# Nanobody replacements at the surface of an Arm DNA-binding domain-containing protein

The target, a gammaproteobacterial Arm DNA-binding domain-containing protein (possibly a single domain of it): MPLTEIAAKQAKWSGKPSGDKLADEKGLFLLINKSGKYWRLKYRFAGKEKKLSIGVYPEISLKEARVQRDEARRMIAEGVDPSLVRKQNKAAIRLASENSFEALAREWHQSQLALWCIFRSKMNTYSGLK

The starting nanobody (VHH): QVQLVESGGGSVQAGGSLRLSCAASGNTRHITRMGWFRQGPGKEREGVASIFPSGGTTYYTDSVKGRFTISQDNAKNTIYLQMNSLKPEDTAMYFCAGNLLFQGYFSNPAYVAYWGRGTQVTVSS

The two are predicted to dock like this:
């Protein structure tokens, strides 16, 4: 029973703490909770059941969610975990933002050593503060 | 390794029109949604419009619905923003943006992977 755009638009959270689910096909569903409507993909990978976050309705339409579901399913068929791809993409975006902030801070403090920004959580992973 | 290059900004009188263009180059294979943000004087950067190229599905913030139209040229890896009935409050730096696969909260700038340099739009009274 495929989901319709009308049903997705009209769906409302029932108040259930775990959220309401409106299923489409091939593991795609719309999760409805107090915060909004979210596209998720239920799939199996390496013997485990997993869920992939695709995006937020209505910004991501049903049609777009289905295209992204099909891409995720292609990754699964090729032995690639789409949740790992999502995590890697998210981490890359955040790293780029942190590097921009660190570059600005470095411009202000180029003449001094003992940079504040590194000592807390990343001191062991950088090649060094100069 | 993606570059987004905006063009078409400028100054117009209220009620006028402008058309912005954004050409994408480089490894664009992983971009899923492209669109436009804007940042006005003293304001935070906000989403304006976006398009999902494979299906042509569009999304608009409420303040521009009916006035702005986002579109694409598949052959040129280019999106456009047709801006009609411009108002002084539309004055802002306009940025082209793109997100990666499975990052489907485009309207939040924290989820945007690629930014253009921006093009200024100024609407005078």
């Amino acid at each position: 029973m495929p989901l319709t755009e009308i049903a997705a638009k009209q769906a409302k959270w029932s108040g259930k703490p775990s959220g309401d689910k409106l299923a489409d096909e091939k593991g795609l569903f719309l999760l409805i909770n107090k915060s909004g409507k979210y596209w998720r993909l239920k799939y199996r990978f390496a013997g485990k059941e997993k869920k992939l976050s695709i995006g937020v309705y209505p910004e991501i339409s049903l049609k777009e969610a289905r295209v992204q579901r099909d891409e995720a399913r292609r990754m699964i068929a090729e032995g690639v975990d789409p949740s790992l791809v999502r995590k890697q993409n998210k981490a890359a975006i955040r790293l780029a933002s942190e590097n921009s902030f660190e570059a600005l801070a470095r411009e202000w403090h180029q003449s001094q050593l003992a940079l504040w920004c590194i000592f807390r959580s990343k001191m062991n992973t950088y090649s060094g503060l100069k | 390794q993606v570059q987004l290059v905006e063009s078409g900004g400028g100054s117009v009188q209220a009620g006028g029109s402008l058309r912005l263009s954004c050409a994408a180059s480089g490894n664009t294979r992983h971009i899923t949604r492209m669109g436009w943000f804007r940042q006005g004087p003293g304001k935070e950067r906000e989403g304006v419009a976006s398009i999902f190229p494979s299906g042509g599905t569009t999304y608009y913030t409420d303040s521009v619905k009916g006035r702005f139209t986002i579109s694409q040229d598949n052959a040129k890896n280019t999106i456009y923003l047709q801006m009609n009935s411009l108002k002084p409050e539309d004055t802002a730096m306009y940025f082209c943006a793109g997100n990666l696969l499975f990052q489907g909260y485009f309207s939040n700038p924290a989820y945007v992977a690629y930014w253009g340099r921006g093009t200024q739009v100024t609407v005078s009274s």

The site was largely helical, with a strand and loop running from target Leu52 to Ile60 along one side. The binder's CDR3 set Phe102 among target Leu52, Gln68, Ala72, Met75, Pro82 and Arg86, while its Gly104 made main-chain hydrogen bonds with target Ile54 and Val56. Nearby, target Glu59 and Glu64 formed an acidic patch that met Arg33 of CDR1.

Residues are numbered sequentially along each chain, not by an antibody scheme. All structures and binding effects were computed, and none was measured.

## F102G and Q103E

The mutant combining F102G and Q103E in CDR3 was predicted to be severely damaging. In the parent sequence, Phe102 filled a largely hydrophobic pocket, and Gln103 hydrogen-bonded to the backbone of target Arg86 while resting against Lys90 and Ile93. The mutant could not be placed reliably on the target. Losing the ring was a plausible cause, but its effect could not be separated from that of the new charge.

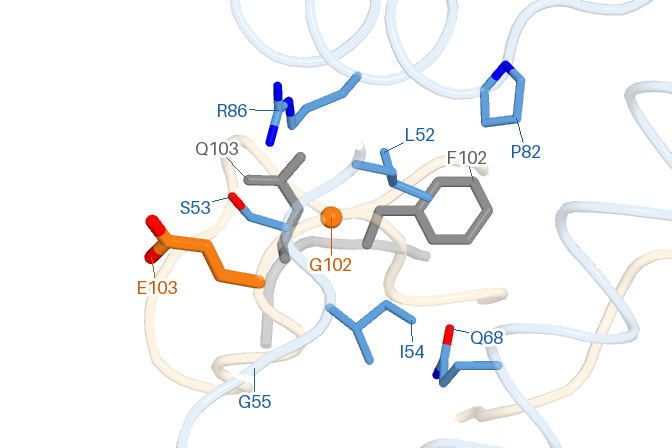
F102G and Q103E near target Leu52, Gln68, Pro82 and Arg86, with old side chains in gray, new ones in orange and target residues in blue. Here and below, any dashes link polar atoms that lie close in one sampled model; some don't hold up in repeat predictions, and the text doesn't count them.

## F102L and Q103F

Pairing F102L with Q103F was expected to reduce affinity greatly, and no dependable pose emerged. Leucine kept binder position 102 hydrophobic but lacked the broad, flat ring, while phenylalanine at 103 had no amide to offer the backbone of target Arg86. Either change could have been responsible.

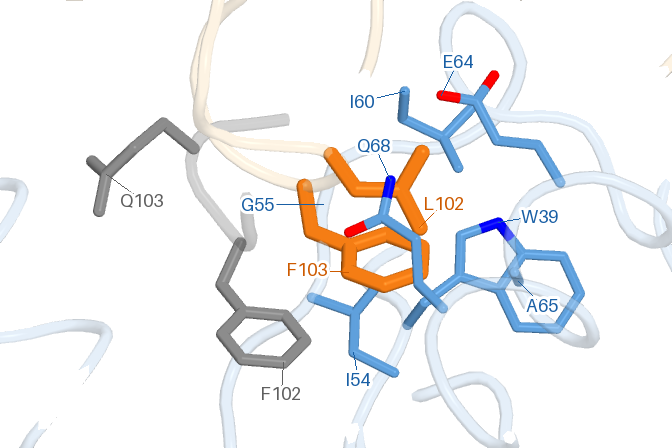
F102L and Q103F laid onto the parent pose, near target Ile54, Ile60, Glu64 and Gln68.

## L101D and G104S

The CDR3 double replacement L101D and G104S was inferior by the score. Binder Leu101 had lain against target Gln68 and Glu71, so an aspartate there may have been repelled by the glutamate. Serine may also have crowded the close approach of binder Gly104 to the target strand. Both ideas remained conjecture, as the mutant's placement was uncertain.

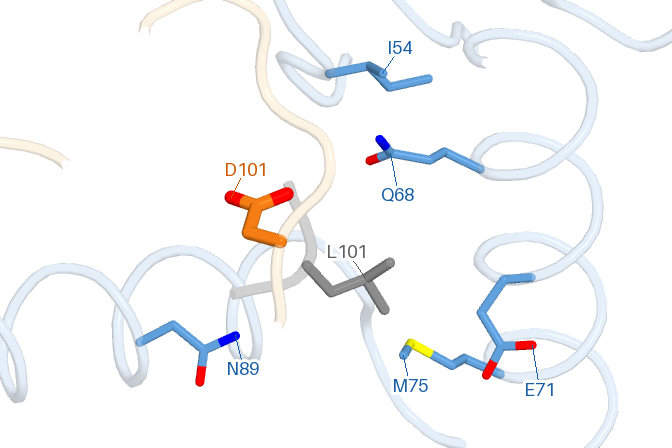
L101D superimposed on the parent pose, with target Gln68, Glu71, Met75 and Asn89.

## R33L

In CDR1, R33L was predicted to be damaging. Arginine had formed a salt bridge with target Glu64 and a hydrogen bond to the backbone of Glu59, whereas leucine found no lasting partner. The binder shifted, bringing its Thr32 and Ser54 to target Glu71 and drawing its Phe102 away from target Leu52. These new contacts apparently did not make up for a positive charge facing the acidic patch.

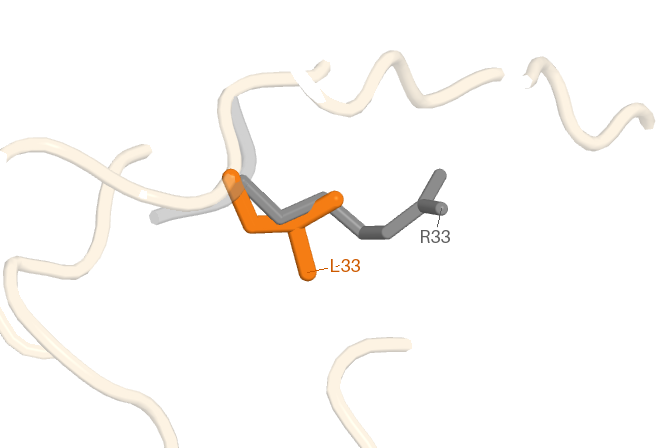
R33L with the old binder laid onto the new pose and no target residue near enough to draw.

## F102T

On its own, F102T was expected to reduce affinity sharply. The model gave no trustworthy arrangement for the complex, but this time the loss belonged to binder position 102 alone. Threonine, short and partly polar, probably could not span the pocket from target Leu52 to Met75 and Pro82 as the phenyl ring had.

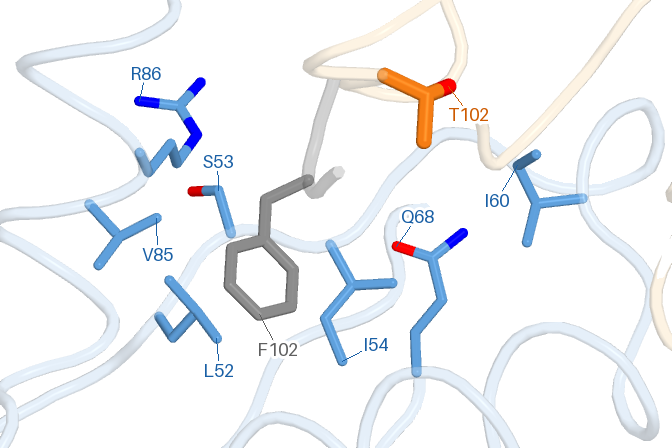
F102T overlaid on the parent pose, among target Leu52, Ile54, Gln68, Val85 and Arg86.

## F52L and F102L

The mutant carrying F52L and F102L was far inferior by the score. Binder Phe52, in CDR2, had covered target Glu64 and Val67, so two separate patches each lost an aromatic ring. With no reliable pose and no single replacement for comparison, the cost could not be divided between them.

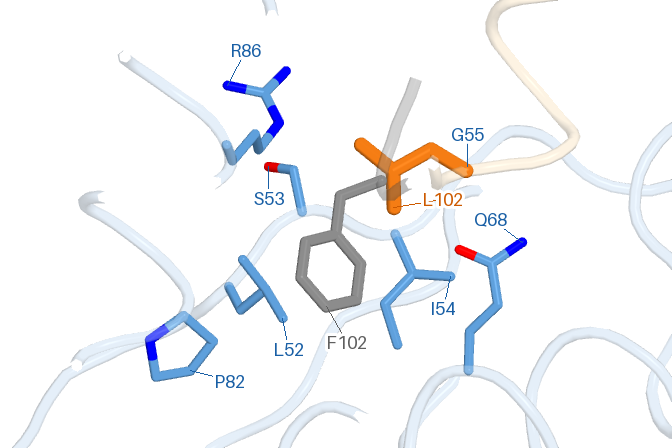
F102L placed on the parent pose, beside target Leu52, Gln68, Pro82 and Arg86.

## L100T

A large reduction in affinity was expected from L100T. This CDR3 leucine had leaned on Asn89 and Ile93, one turn apart on a target helix. Threonine offered less reach and less nonpolar surface, a likely reason for the loss, although its own contacts could not be established. The starting design remained the parent sequence.

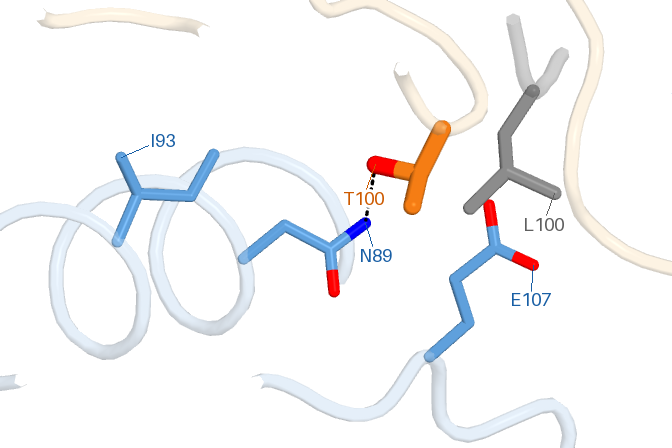
L100T with target Asn89, Ile93 and Glu107.

## G55L

G55L, in CDR2, was predicted to be advantageous and was carried into the parent sequence. Glycine had only grazed target Lys63, but leucine lay across Lys63, Glu64 and Val67. It probably helped by covering the valine and the aliphatic stems of the two charged residues, which can serve as hydrophobic surface.

Close by, binder Thr57 gained a hydrogen bond to target Glu64, and binder Tyr59 reached target Pro58. In CDR3, Leu101 left target Glu71 and Phe102 lost its backbone hydrogen bond to target Gln68.

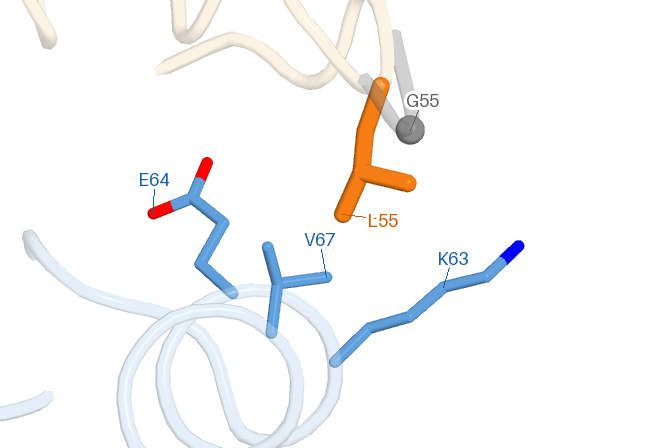
G55L beside target Lys63, Glu64 and Val67.

## T57S

The neighbouring CDR2 replacement T57S was predicted to be tolerated, with essentially no change, and was not retained. Serine kept the hydrogen bond to target Glu64 but gave up threonine's packing against it. The methyl group therefore seemed to contribute little.

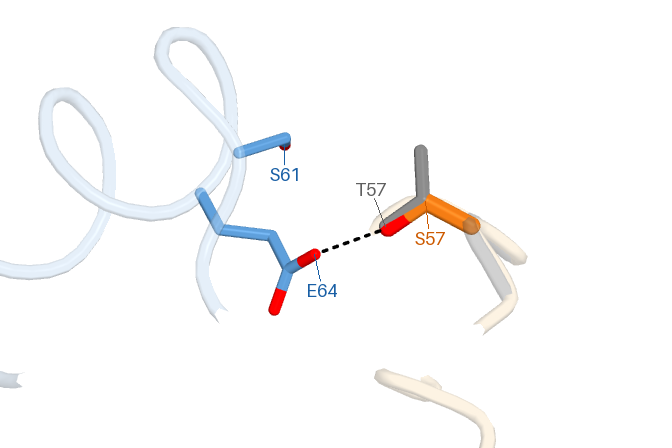
T57S near target Ser61 and Glu64, with the old binder laid onto the new pose.

## F106L

By the score, F106L in CDR3 was inferior to the parent sequence. Phe106 had hydrogen-bonded to target Glu59 through its backbone, and leucine scarcely reached that residue. Binder Tyr59 also came away from target Pro58 and Glu59, while binder Arg29 gained salt bridges to target Glu71 and Glu78, close to the like charge of Arg74. Since the original contact was a main-chain one, the ring may have acted indirectly by supporting the loop's shape.

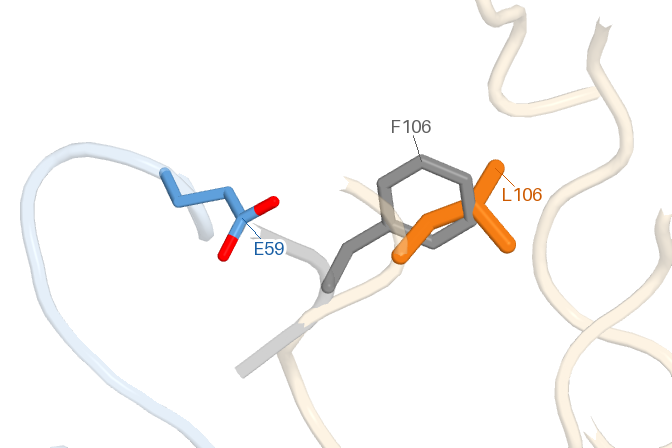
F106L and target Glu59.

## L101P

L101P was expected to enhance affinity, and it joined G55L in the parent sequence. Leucine had touched target Gln68 and made a backbone hydrogen bond to Asn89, whereas proline merely brushed Asn89. The contacts did not explain the gain. Proline restricts the backbone, and it may have held CDR3 in a shape suited to presenting the adjacent Phe102.

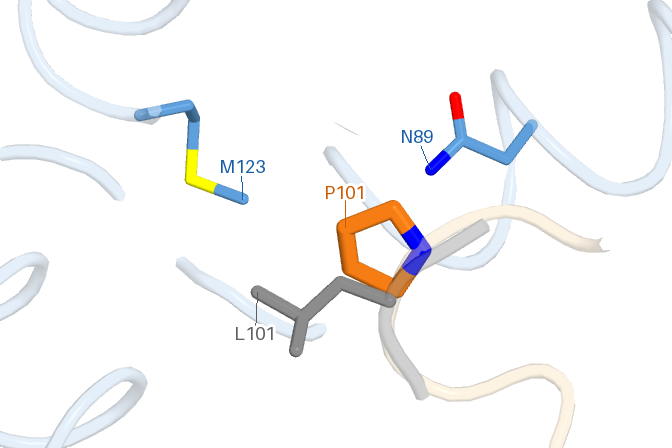
L101P near target Asn89 and Met123, with the old binder superimposed on the new pose.

## L100Y and Q103L

Together, L100Y and Q103L were superior by the score, and both entered the parent sequence. Binder Leu100 had by then contacted only target Asn89. In a shifted pose, tyrosine extended over Asn89, Ala92, Ile93, Gln110 and Leu113 and hydrogen-bonded to Gln110, a good match for a ring with a polar tip. At binder position 103, leucine gave up glutamine's hydrogen bond and settled along target Arg86, Asn89 and Lys90.

Binder His30 also met target Leu113, and the backbones of binder Pro101 and Phe102 hydrogen-bonded to target Asn89 and Gln68, respectively. Because the replacements arrived together, neither could take sole credit.

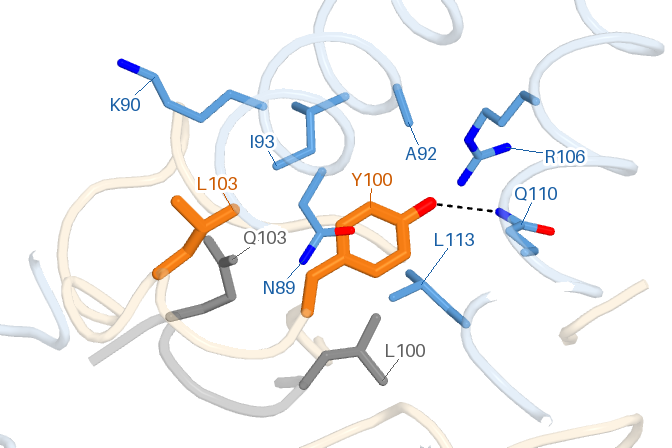
L100Y and Q103L with target Asn89, Lys90, Ala92, Ile93, Gln110 and Leu113.

## R33D

The charge reversal R33D was predicted to be highly damaging. Arginine had engaged target Glu59, Ile60 and Glu64, and aspartate held none of them steadily. Farther away, binder Tyr100 lost its hydrogen bond to target Gln110. Taken with R33L, this suggested that the acidic patch favored a long, positive side chain, with a carboxylate probably adding repulsion to the loss of the salt bridge.

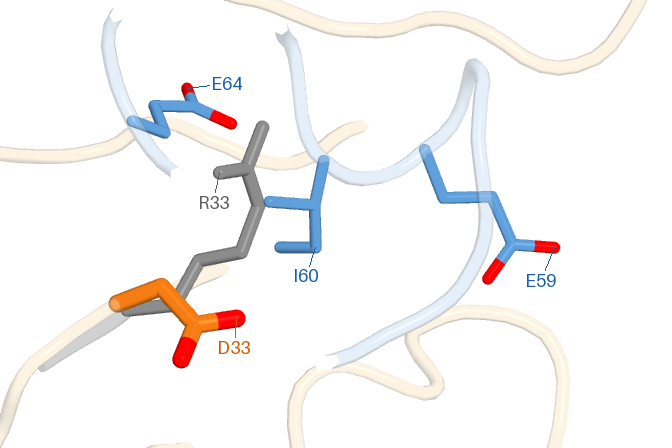
R33D facing target Glu59, Ile60 and Glu64.

## T28I and L103G

Affinity was expected to fall steeply when T28I was combined with L103G. Position 28 in CDR1 made no persistent target contact as either residue. Glycine at 103 lost leucine's packing on target Arg86, Asn89 and Lys90 and only skimmed Ile54. The binder moved, and its Tyr100 parted from target Gln110. Lost packing and a looser CDR3 offered a ready explanation, although an indirect effect of T28I could not be excluded.

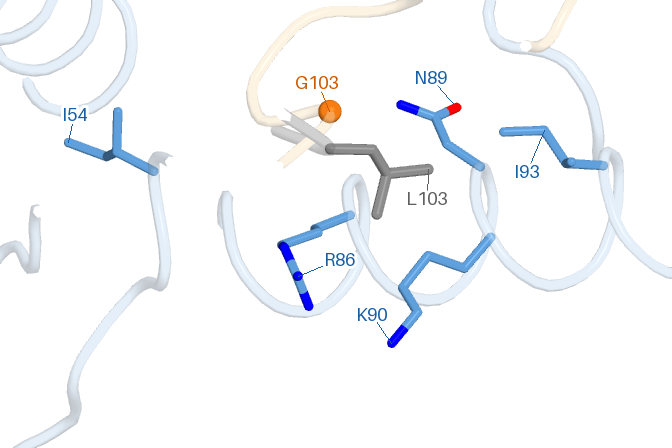
L103G among target Ile54, Arg86, Asn89, Lys90 and Ile93.

## F102H

The F102H mutant was far inferior by the score. Histidine preserved the backbone hydrogen bonds to target Gln68 and Arg86, yet its side chain rested only on Gln68, losing Leu52, Ala72, Met75, Pro82 and Arg86. Binder Thr57 and Tyr100 also lost their hydrogen bonds to the target. An aromatic ring alone was apparently insufficient, with the smaller, more polar imidazole a poor match for this pocket.

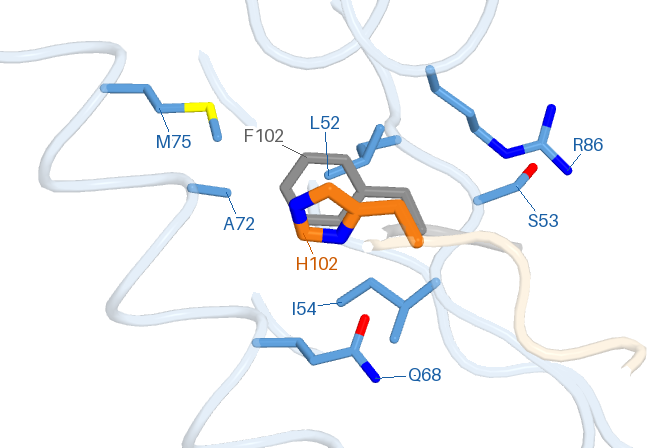
F102H with target Leu52, Gln68, Ala72, Met75 and Arg86.

## Y100S

Y100S was predicted to be strongly damaging. Serine retained only the contact with target Asn89, giving up Ala92, Ile93, Gln110 and Leu113. As the pose changed, binder His30 left target Leu113 and binder Tyr114 lost a hydrogen bond to target Gln110, although binder Tyr111 found target Lys90. As with L100T, a small hydroxyl-bearing residue seemed unable to stand in for a large side chain here.

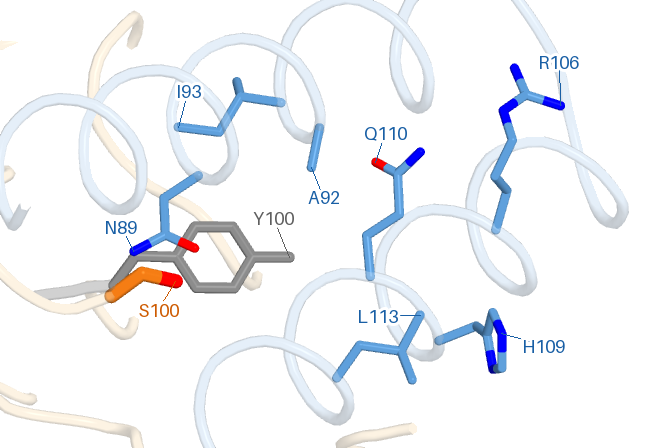
Y100S near target Asn89, Ala92, Ile93, Gln110 and Leu113.

## G55L, L100Y, L101P and Q103L combined

The best design of the run: QVQLVESGGGSVQAGGSLRLSCAASGNTRHITRMGWFRQGPGKEREGVASIFPSLGTTYYTDSVKGRFTISQDNAKNTIYLQMNSLKPEDTAMYFCAGNYPFLGYFSNPAYVAYWGRGTQVTVSS

With these four replacements, it was expected to have much higher affinity than the starting nanobody, and its interface was modelled with confidence.

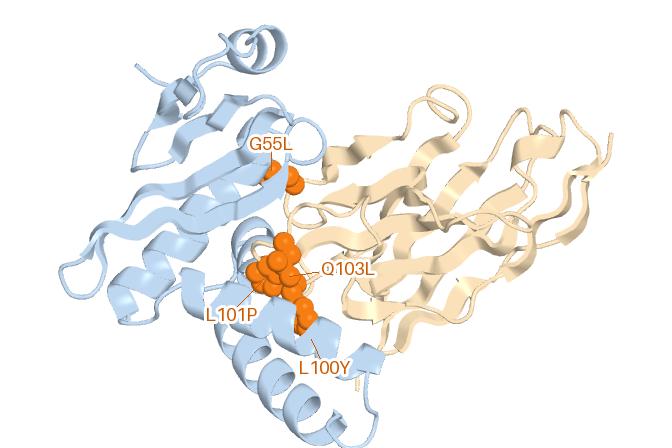
The final complex, with the target in pale blue, the binder in pale orange and the G55L, L100Y, L101P and Q103L side chains as orange spheres.

## What the target wanted from a binder

The predictions favored an interface centred on hydrophobic CDR3 side chains. They preferred phenylalanine at binder position 102, in the pocket lined by target Leu52, Ala72, Met75 and Pro82. They also favored a large residue at binder position 100, with tyrosine reaching target Gln110 and Leu113 when paired with leucine at 103. Proline at 101 and phenylalanine at 106 were each preferred to leucine, perhaps for loop shape, while Gly104 supplied backbone pairing with the target strand.

Outside CDR3, the predictions favored Arg33 opposite target Glu59 and Glu64, and leucine at binder position 55 over target Lys63, Glu64 and Val67. Either threonine or serine served at 57. The changes to avoid, on this computed evidence, were smaller or more polar residues at 102, short polar residues at 100, and removal or reversal of the charge at 33. Glycine at 103 also warranted caution, though it was tried only alongside another replacement.